Substitutions in a nanobody modelled against a Streptomyces DUF4429 protein

The target was a DUF4429 domain-containing protein from Streptomyces, and the sequence used may represent a single domain. Its site combined largely hydrophobic strand and helix residues with loops bearing polar and charged side chains. All structures and binding outcomes described here were computational predictions, not measurements.

Target sequence: MVTAVSPAGGEVHFDGQLITIRRTGRMARSIFGNTQLIIPIGMISSLEWREATRWHAGHLRFVTAGSLPVAVNRDRHAILFGKQQQPDFEHLRSQVQKALSQ

Starting nanobody: QVKLEESGGGSVQAGGSLRLSCAASGHTYSKYLMGWFRQVPGKEREGVARINTDTGKTWYADSVRDRFTISQDNAKNTVYLQMNSLKLEDTAIYYCTLIYADNDDPGALNIVWGQGTQVTVSS

A model of the two together, with the target as the first chain:
């Protein structure tokens, strides 16, 4: 239903209940393992957000219970994006936030 | 190993009803979500309905809300999808799914797919 794509971060799909993160490329698979990760919204305790700037990537992180601190660029529950992709990730964030409040 | 046994598909005229069943064997302990995806040839699979087997909480895609009802019989490890007021656009292969947590990596959920059941709605 909702999709956001970051060339460096991967693809995120959200159907109203399940978030699916797909990582492509050999380097992404080396860092994150399997190419697909499923996160039901019922497992999410909060969303973490940082805007992209010309100096730094933005990110959207799906925080789950029991999450351990890791660097955002190595967190399999987080997606990095650039300024050009930020509107798509803003829309995705708003749809996930809406589902969390229901 | 977890296995899904599906039944209940077939052909029906528009406005009719069908009921799908899916029984899980191998008894997963984590049992987060059971439900259905569907696939129209040439398109990606889409979620239809899901139930949290622990809490009974349900979810439906907007396209089927108020027409489809998912329910469970935990004694039989079985979920049911009652499909009412069927439309031509409901024609698809329906795949039972089970989503569960592995104890070794609780942050990475597993998904099991059934073989698929054809549902055909004609006018």

Numbering is sequential along each chain and follows no antibody scheme. Residues belong to the nanobody unless assigned to the target.

In the starting model, Arg50 and Trp59, in the binding loop CDR2, met the target's Asp15 and Gln17. Leu33 in CDR1 joined Ile99, Leu109 and Ile111 in CDR3 to cover a hydrophobic patch formed by target Leu18, Ile38, Pro40 and Met43. Further CDR3 contacts reached target Arg76 and His77. Each round was compared with the parent sequence, the best design up to that point.

Round 1. Tryptophan in place of Ala101 in CDR3 was strongly disfavored by the calculation. Alanine had made no steady contact, whereas tryptophan lay against target Pro40, Gly42 and Met43. However, the nanobody shifted, and although Asn103 and Pro106 gained contacts, Asp105 lost its salt bridge to target Arg76. In this sequence, accommodating the ring apparently cost more than it returned.

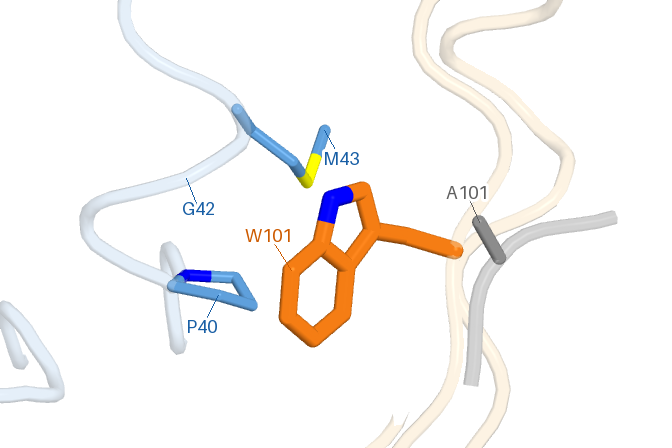
Tryptophan in place of Ala101 near target Pro40, Gly42 and Met43, with the old binder laid onto the new pose; close-ups show old side chains gray, new ones orange and target residues blue. Here and below, any dashes link polar atoms that lie close in one sampled model; only those that persist from model to model count as bonds in the text.

Round 2. Glutamate in place of Ile99 in CDR3 was predicted to impair binding severely. Isoleucine had rested on target Leu18, and the variant could not be placed reliably on the target. Burying a carboxylate against a hydrocarbon surface strips it of water without supplying a partner, which probably explains the loss.

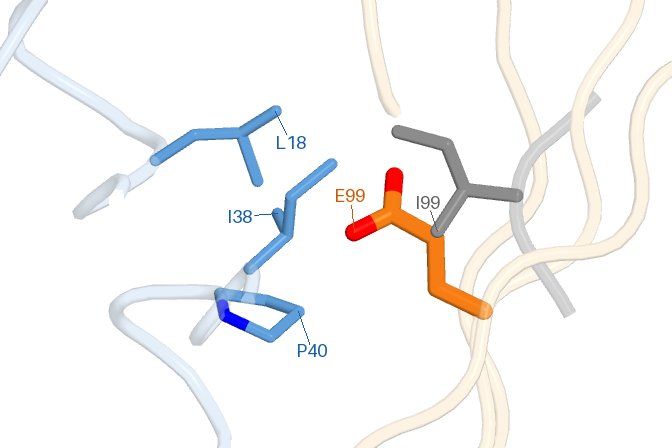
Glutamate in place of Ile99, with target Leu18, Ile38 and Pro40.

Round 3. Proline in place of Arg50 in CDR2, with methionine in place of Asp105 and proline in place of Leu109 in CDR3, gave a far poorer predicted binder. No dependable pose emerged. The substitutions removed the charges pairing with target Asp15 and Arg76, along with the leucine covering target Pro40 and Met43. Proline also restricts the backbone, so several causes were possible.

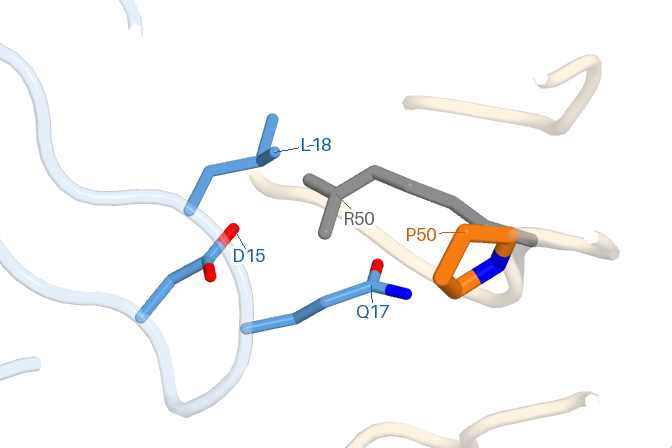
Proline in place of Arg50, laid onto the parent's pose, with target Asp15, Gln17 and Leu18.

Round 4. With leucine in place of both Arg50 and Trp59 in CDR2, and proline in place of Gly107 in CDR3, the modelled interaction became much weaker. The pose was left uncertain. Leucine could reproduce neither arginine's polar bonds to target Asp15 and Gln17 nor tryptophan's broad face against them. Proline, lacking an amide hydrogen, might also have disturbed the backbone hydrogen bond from position 107 to target His77.

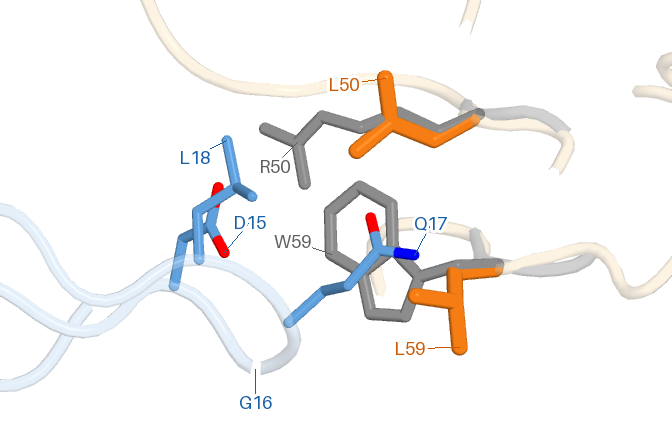
Leucine in place of Arg50 and Trp59, laid onto the parent's pose, with target Asp15, Gly16, Gln17 and Leu18.

Round 5. Three CDR3 substitutions, leucine in place of Gly107, tyrosine in place of Leu109 and glutamate in place of Ile111, were predicted to be highly damaging. The calculation settled on no convincing arrangement. Added bulk near target His77, Pro40 and Met43 may have contributed, as may a charge where isoleucine had met target Ile38.

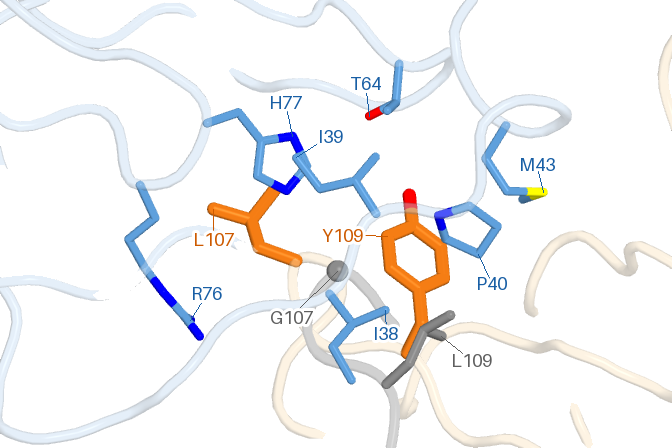
Leucine in place of Gly107 and tyrosine in place of Leu109, with target residues including Pro40, Met43 and His77.

Round 6. Tyrosine in place of Ile99 in CDR3 was predicted to improve binding. Where isoleucine had reached only target Leu18, the ring reached target Ile38 too, suggesting that a larger, uncharged surface suited this patch. The pose shifted, and new hydrogen bonds joined Trp59 to the target Asp15 backbone, Asp105 to target His77, and the Leu109 backbone to that of target Ile38. Packing was lost between Arg50 and target Gln17 and between Leu109 and target Met43. This variant became the parent sequence.

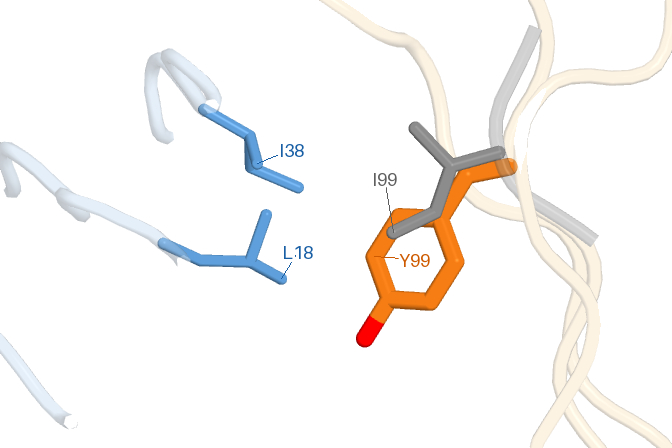
Tyrosine in place of Ile99, with target Leu18 and Ile38.

Round 7. Arginine in place of Asn52 in CDR2, with arginine in place of Tyr100 and alanine in place of Asp102 in CDR3, was favored by the calculation. None of the original residues had steadily touched the target, and among their replacements only Arg52 grazed it, at target Gln17. The unchanged Asp104 gained a salt bridge to target Arg76, so the benefit may have been indirect. All three substitutions were carried forward, their separate contributions unknown.

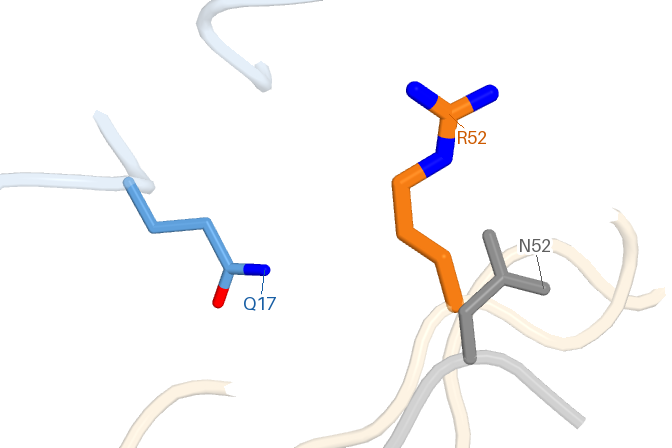
Arginine in place of Asn52, with target Gln17.

Round 8. Glutamate in place of Asn103 in CDR3 was predicted to be tolerated, with essentially no change. Neither side chain made a lasting contact, so the added charge presumably remained in water. The parent sequence was retained.

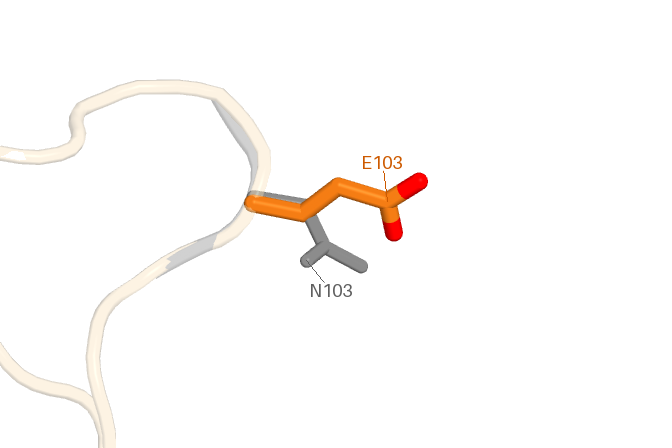
Glutamate in place of Asn103, with no target residue near enough to be drawn.

Round 9. Phenylalanine in place of Tyr32 and asparagine in place of Leu33 in CDR1, with threonine in place of Trp59 in CDR2, greatly weakened the modelled interaction. No trustworthy pose remained. In the parent sequence, Tyr32 lay on target Pro40 and Met43, Leu33 on target Gln17, and Trp59 on target Asp15 and Gln17. Phenylalanine preserved a ring, making the other two substitutions likelier causes, though neither was tested alone.

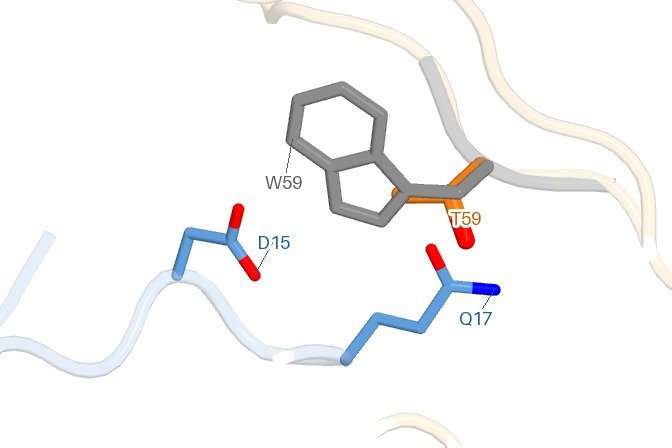
Threonine in place of Trp59, laid onto the parent's pose, with target Asp15 and Gln17.

Round 10. Tryptophan in place of Tyr32 and histidine in place of Leu33 in CDR1, with phenylalanine in place of Leu109 in CDR3, was heavily disfavored by the calculation. The variant lacked a reliable placement. Leu109 had fitted against target Ile38, Pro40 and Met43, sharing the last two with Tyr32, so enlarging both side chains may have crowded the patch.

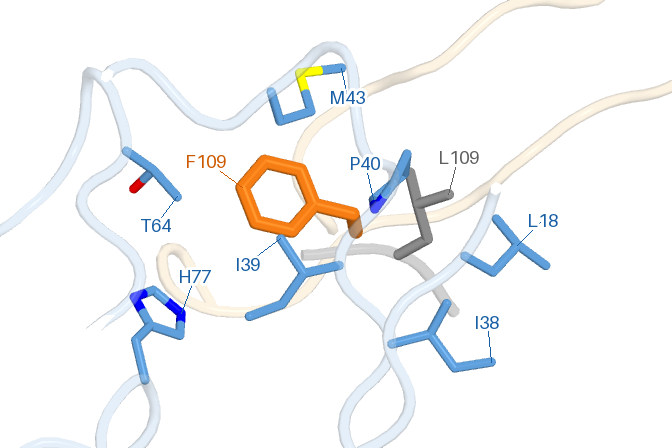
Phenylalanine in place of Leu109, with target residues including Ile38, Pro40 and Met43.

Round 11. Threonine in place of Lys31 in CDR1, with tryptophan in place of Ala101 and aspartate in place of Asn110 in CDR3, yielded a better predicted binder. Positions 31 and 110 made no steady contact before or after, while Trp101 newly covered target Pro40 and Met43. Leu33 gained target Leu18, and Pro106 gained packing and a backbone hydrogen bond with target Gly66. Tyr32 left target Met43, Ala108 stopped packing on target Leu37, and Asp104 lost its salt bridge. Unlike in round 1, Asp105 kept its own bridge. The tryptophan's effect may therefore depend on the surrounding sequence, although it was not isolated here. This variant became the parent sequence.

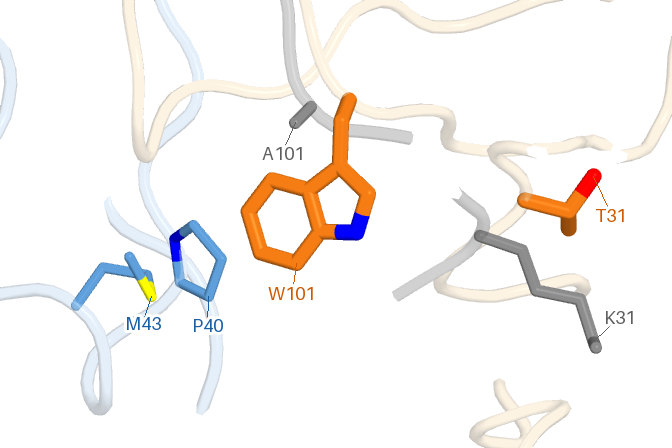
Tryptophan in place of Ala101 and threonine in place of Lys31, with target Pro40 and Met43.

Round 12. Aspartate in place of Trp101, glutamate in place of Asp104 and tyrosine in place of Leu109, all in CDR3, were predicted to impair binding sharply. The pose could no longer be defined. Asp104 had no steady partner, so the likelier problems were a charge replacing the ring on target Pro40 and Met43, and extra bulk beside target Ile38.

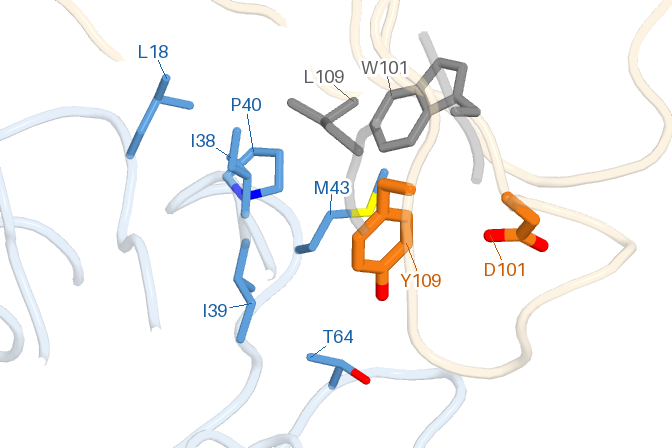
Aspartate in place of Trp101 and tyrosine in place of Leu109, with target residues including Ile38, Pro40 and Met43.

Round 13. Arginine in place of Trp59 in CDR2, with tyrosine in place of both Asp104 and Ala108 in CDR3, produced a much poorer predicted binder. No credible pose was found. Arginine might complement target Asp15, but it sacrificed the indole that had packed and hydrogen-bonded there. Ala108 had only brushed target Leu37 and Ile38, and a ring may not have fitted.

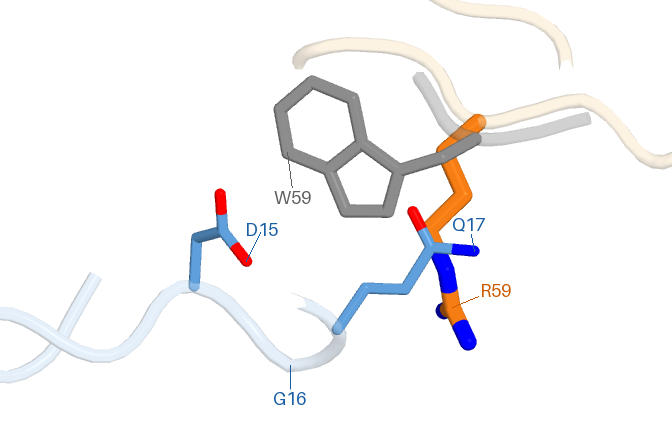
Arginine in place of Trp59, with target Asp15, Gly16 and Gln17.

Round 14. In CDR3, valine in place of Tyr99, leucine in place of Ala108 and glutamate in place of Ile111 were predicted to be very damaging. The placement was again unresolved. All three positions bordered target Ile38, so lost ring packing, crowding at 108 and a charge at 111 were each plausible causes.

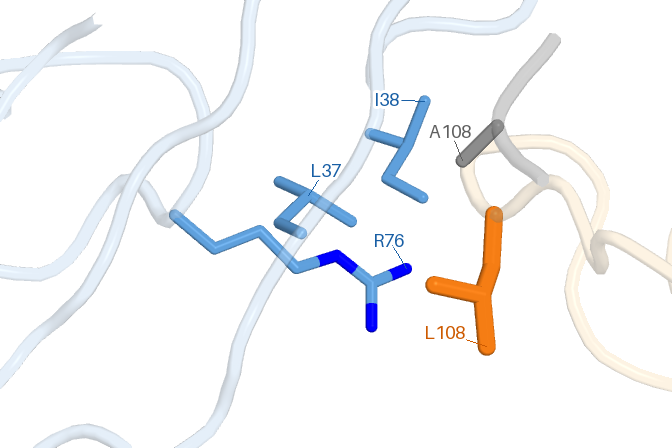
Leucine in place of Ala108, with target Leu37, Ile38 and Arg76.

Round 15. Valine in place of Gly107 in CDR3 left the modelled interaction about as strong as before. Glycine had only skimmed the hydrophobic patch, whereas valine packed against target Met43 and Thr64. Asp104 and Ala108 recovered their earlier contacts, but Pro106 parted from target Gly66 and Asp105 stopped packing on target His77. Gains and losses apparently cancelled, and the parent sequence stood.

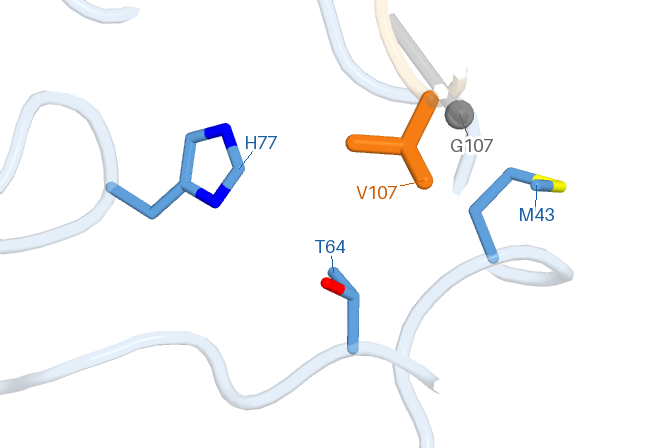
Valine in place of Gly107, with target Met43, Thr64 and His77.

Round 16. Threonine in place of Tyr32 in CDR1, with proline in place of Gly107 and threonine in place of Ile111 in CDR3, was strongly disfavored by the calculation. The complex could not be modelled with confidence. The smaller, polar threonines probably covered target Pro40 and Ile38 less well, and proline may have strained the loop.

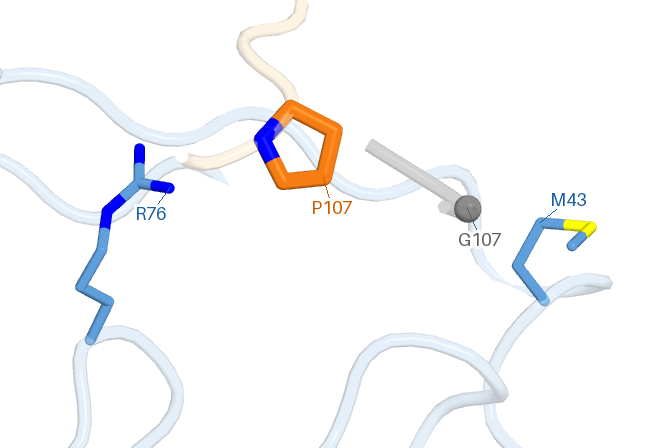
Proline in place of Gly107, laid onto the parent's pose, with target Met43 and Arg76.

Round 17. Tryptophan in place of Gly107 in CDR3 made the modelled interaction weaker. The ring reached target Met43, Thr64 and Gly66, and Asp104 and Ala108 regained contacts as they had with valine. Again Pro106 lost its backbone hydrogen bond and Asp105 its packing on target His77, but now Asp105 also lost its salt bridge to target Arg76. That further loss may explain the difference from valine.

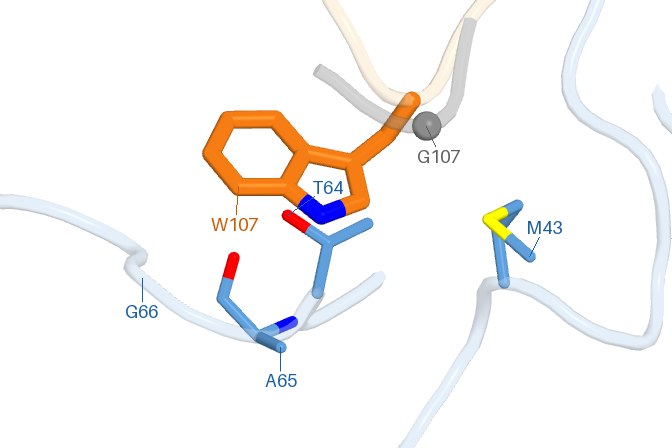
Tryptophan in place of Gly107, with target Met43, Thr64, Ala65 and Gly66.

The best design was that of round 11, a far better predicted binder than the starting nanobody, with a confidently modelled interface. It carried Thr31, Arg52, Tyr99, Arg100, Trp101, Ala102 and Asp110.

Final nanobody: QVKLEESGGGSVQAGGSLRLSCAASGHTYSTYLMGWFRQVPGKEREGVARIRTDTGKTWYADSVRDRFTISQDNAKNTVYLQMNSLKLEDTAIYYCTLYRWANDDPGALDIVWGQGTQVTVSS

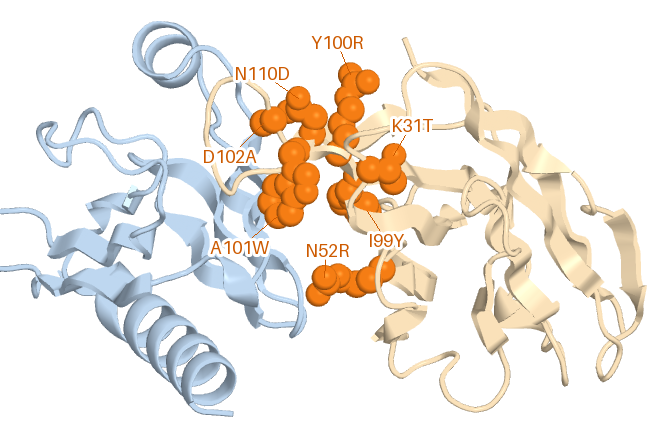
The final complex, with the target pale blue, the nanobody pale orange and side chains differing from the start as orange spheres.

The predictions favored close hydrophobic coverage of target Leu18, Ile38, Pro40 and Met43. This came from aromatic rings at 32, 99 and, in the final context, 101, and from branched aliphatic side chains at 33, 109 and 111. Only Tyr99 showed its benefit in isolation.

Around that patch, the favored model paired Arg50 with target Asp15 and Gln17, Trp59 with the same loop, Asp105 with target Arg76 and His77, and framework Glu44 with target Arg22. Backbone hydrogen bonds tied Pro106 to target Gly66 and Leu109 to target Ile38, while position 107 accepted glycine or valine.

The calculations argued against glutamate at 99 and tryptophan at 107. On the weaker evidence of combined substitutions, they also disfavored acidic residues at 101 or 111, rings at 109, bulk at 108, proline at 107, and replacement of Arg50 or Trp59. New contacts tended to bring no predicted gain when they displaced the existing polar bonds of CDR3.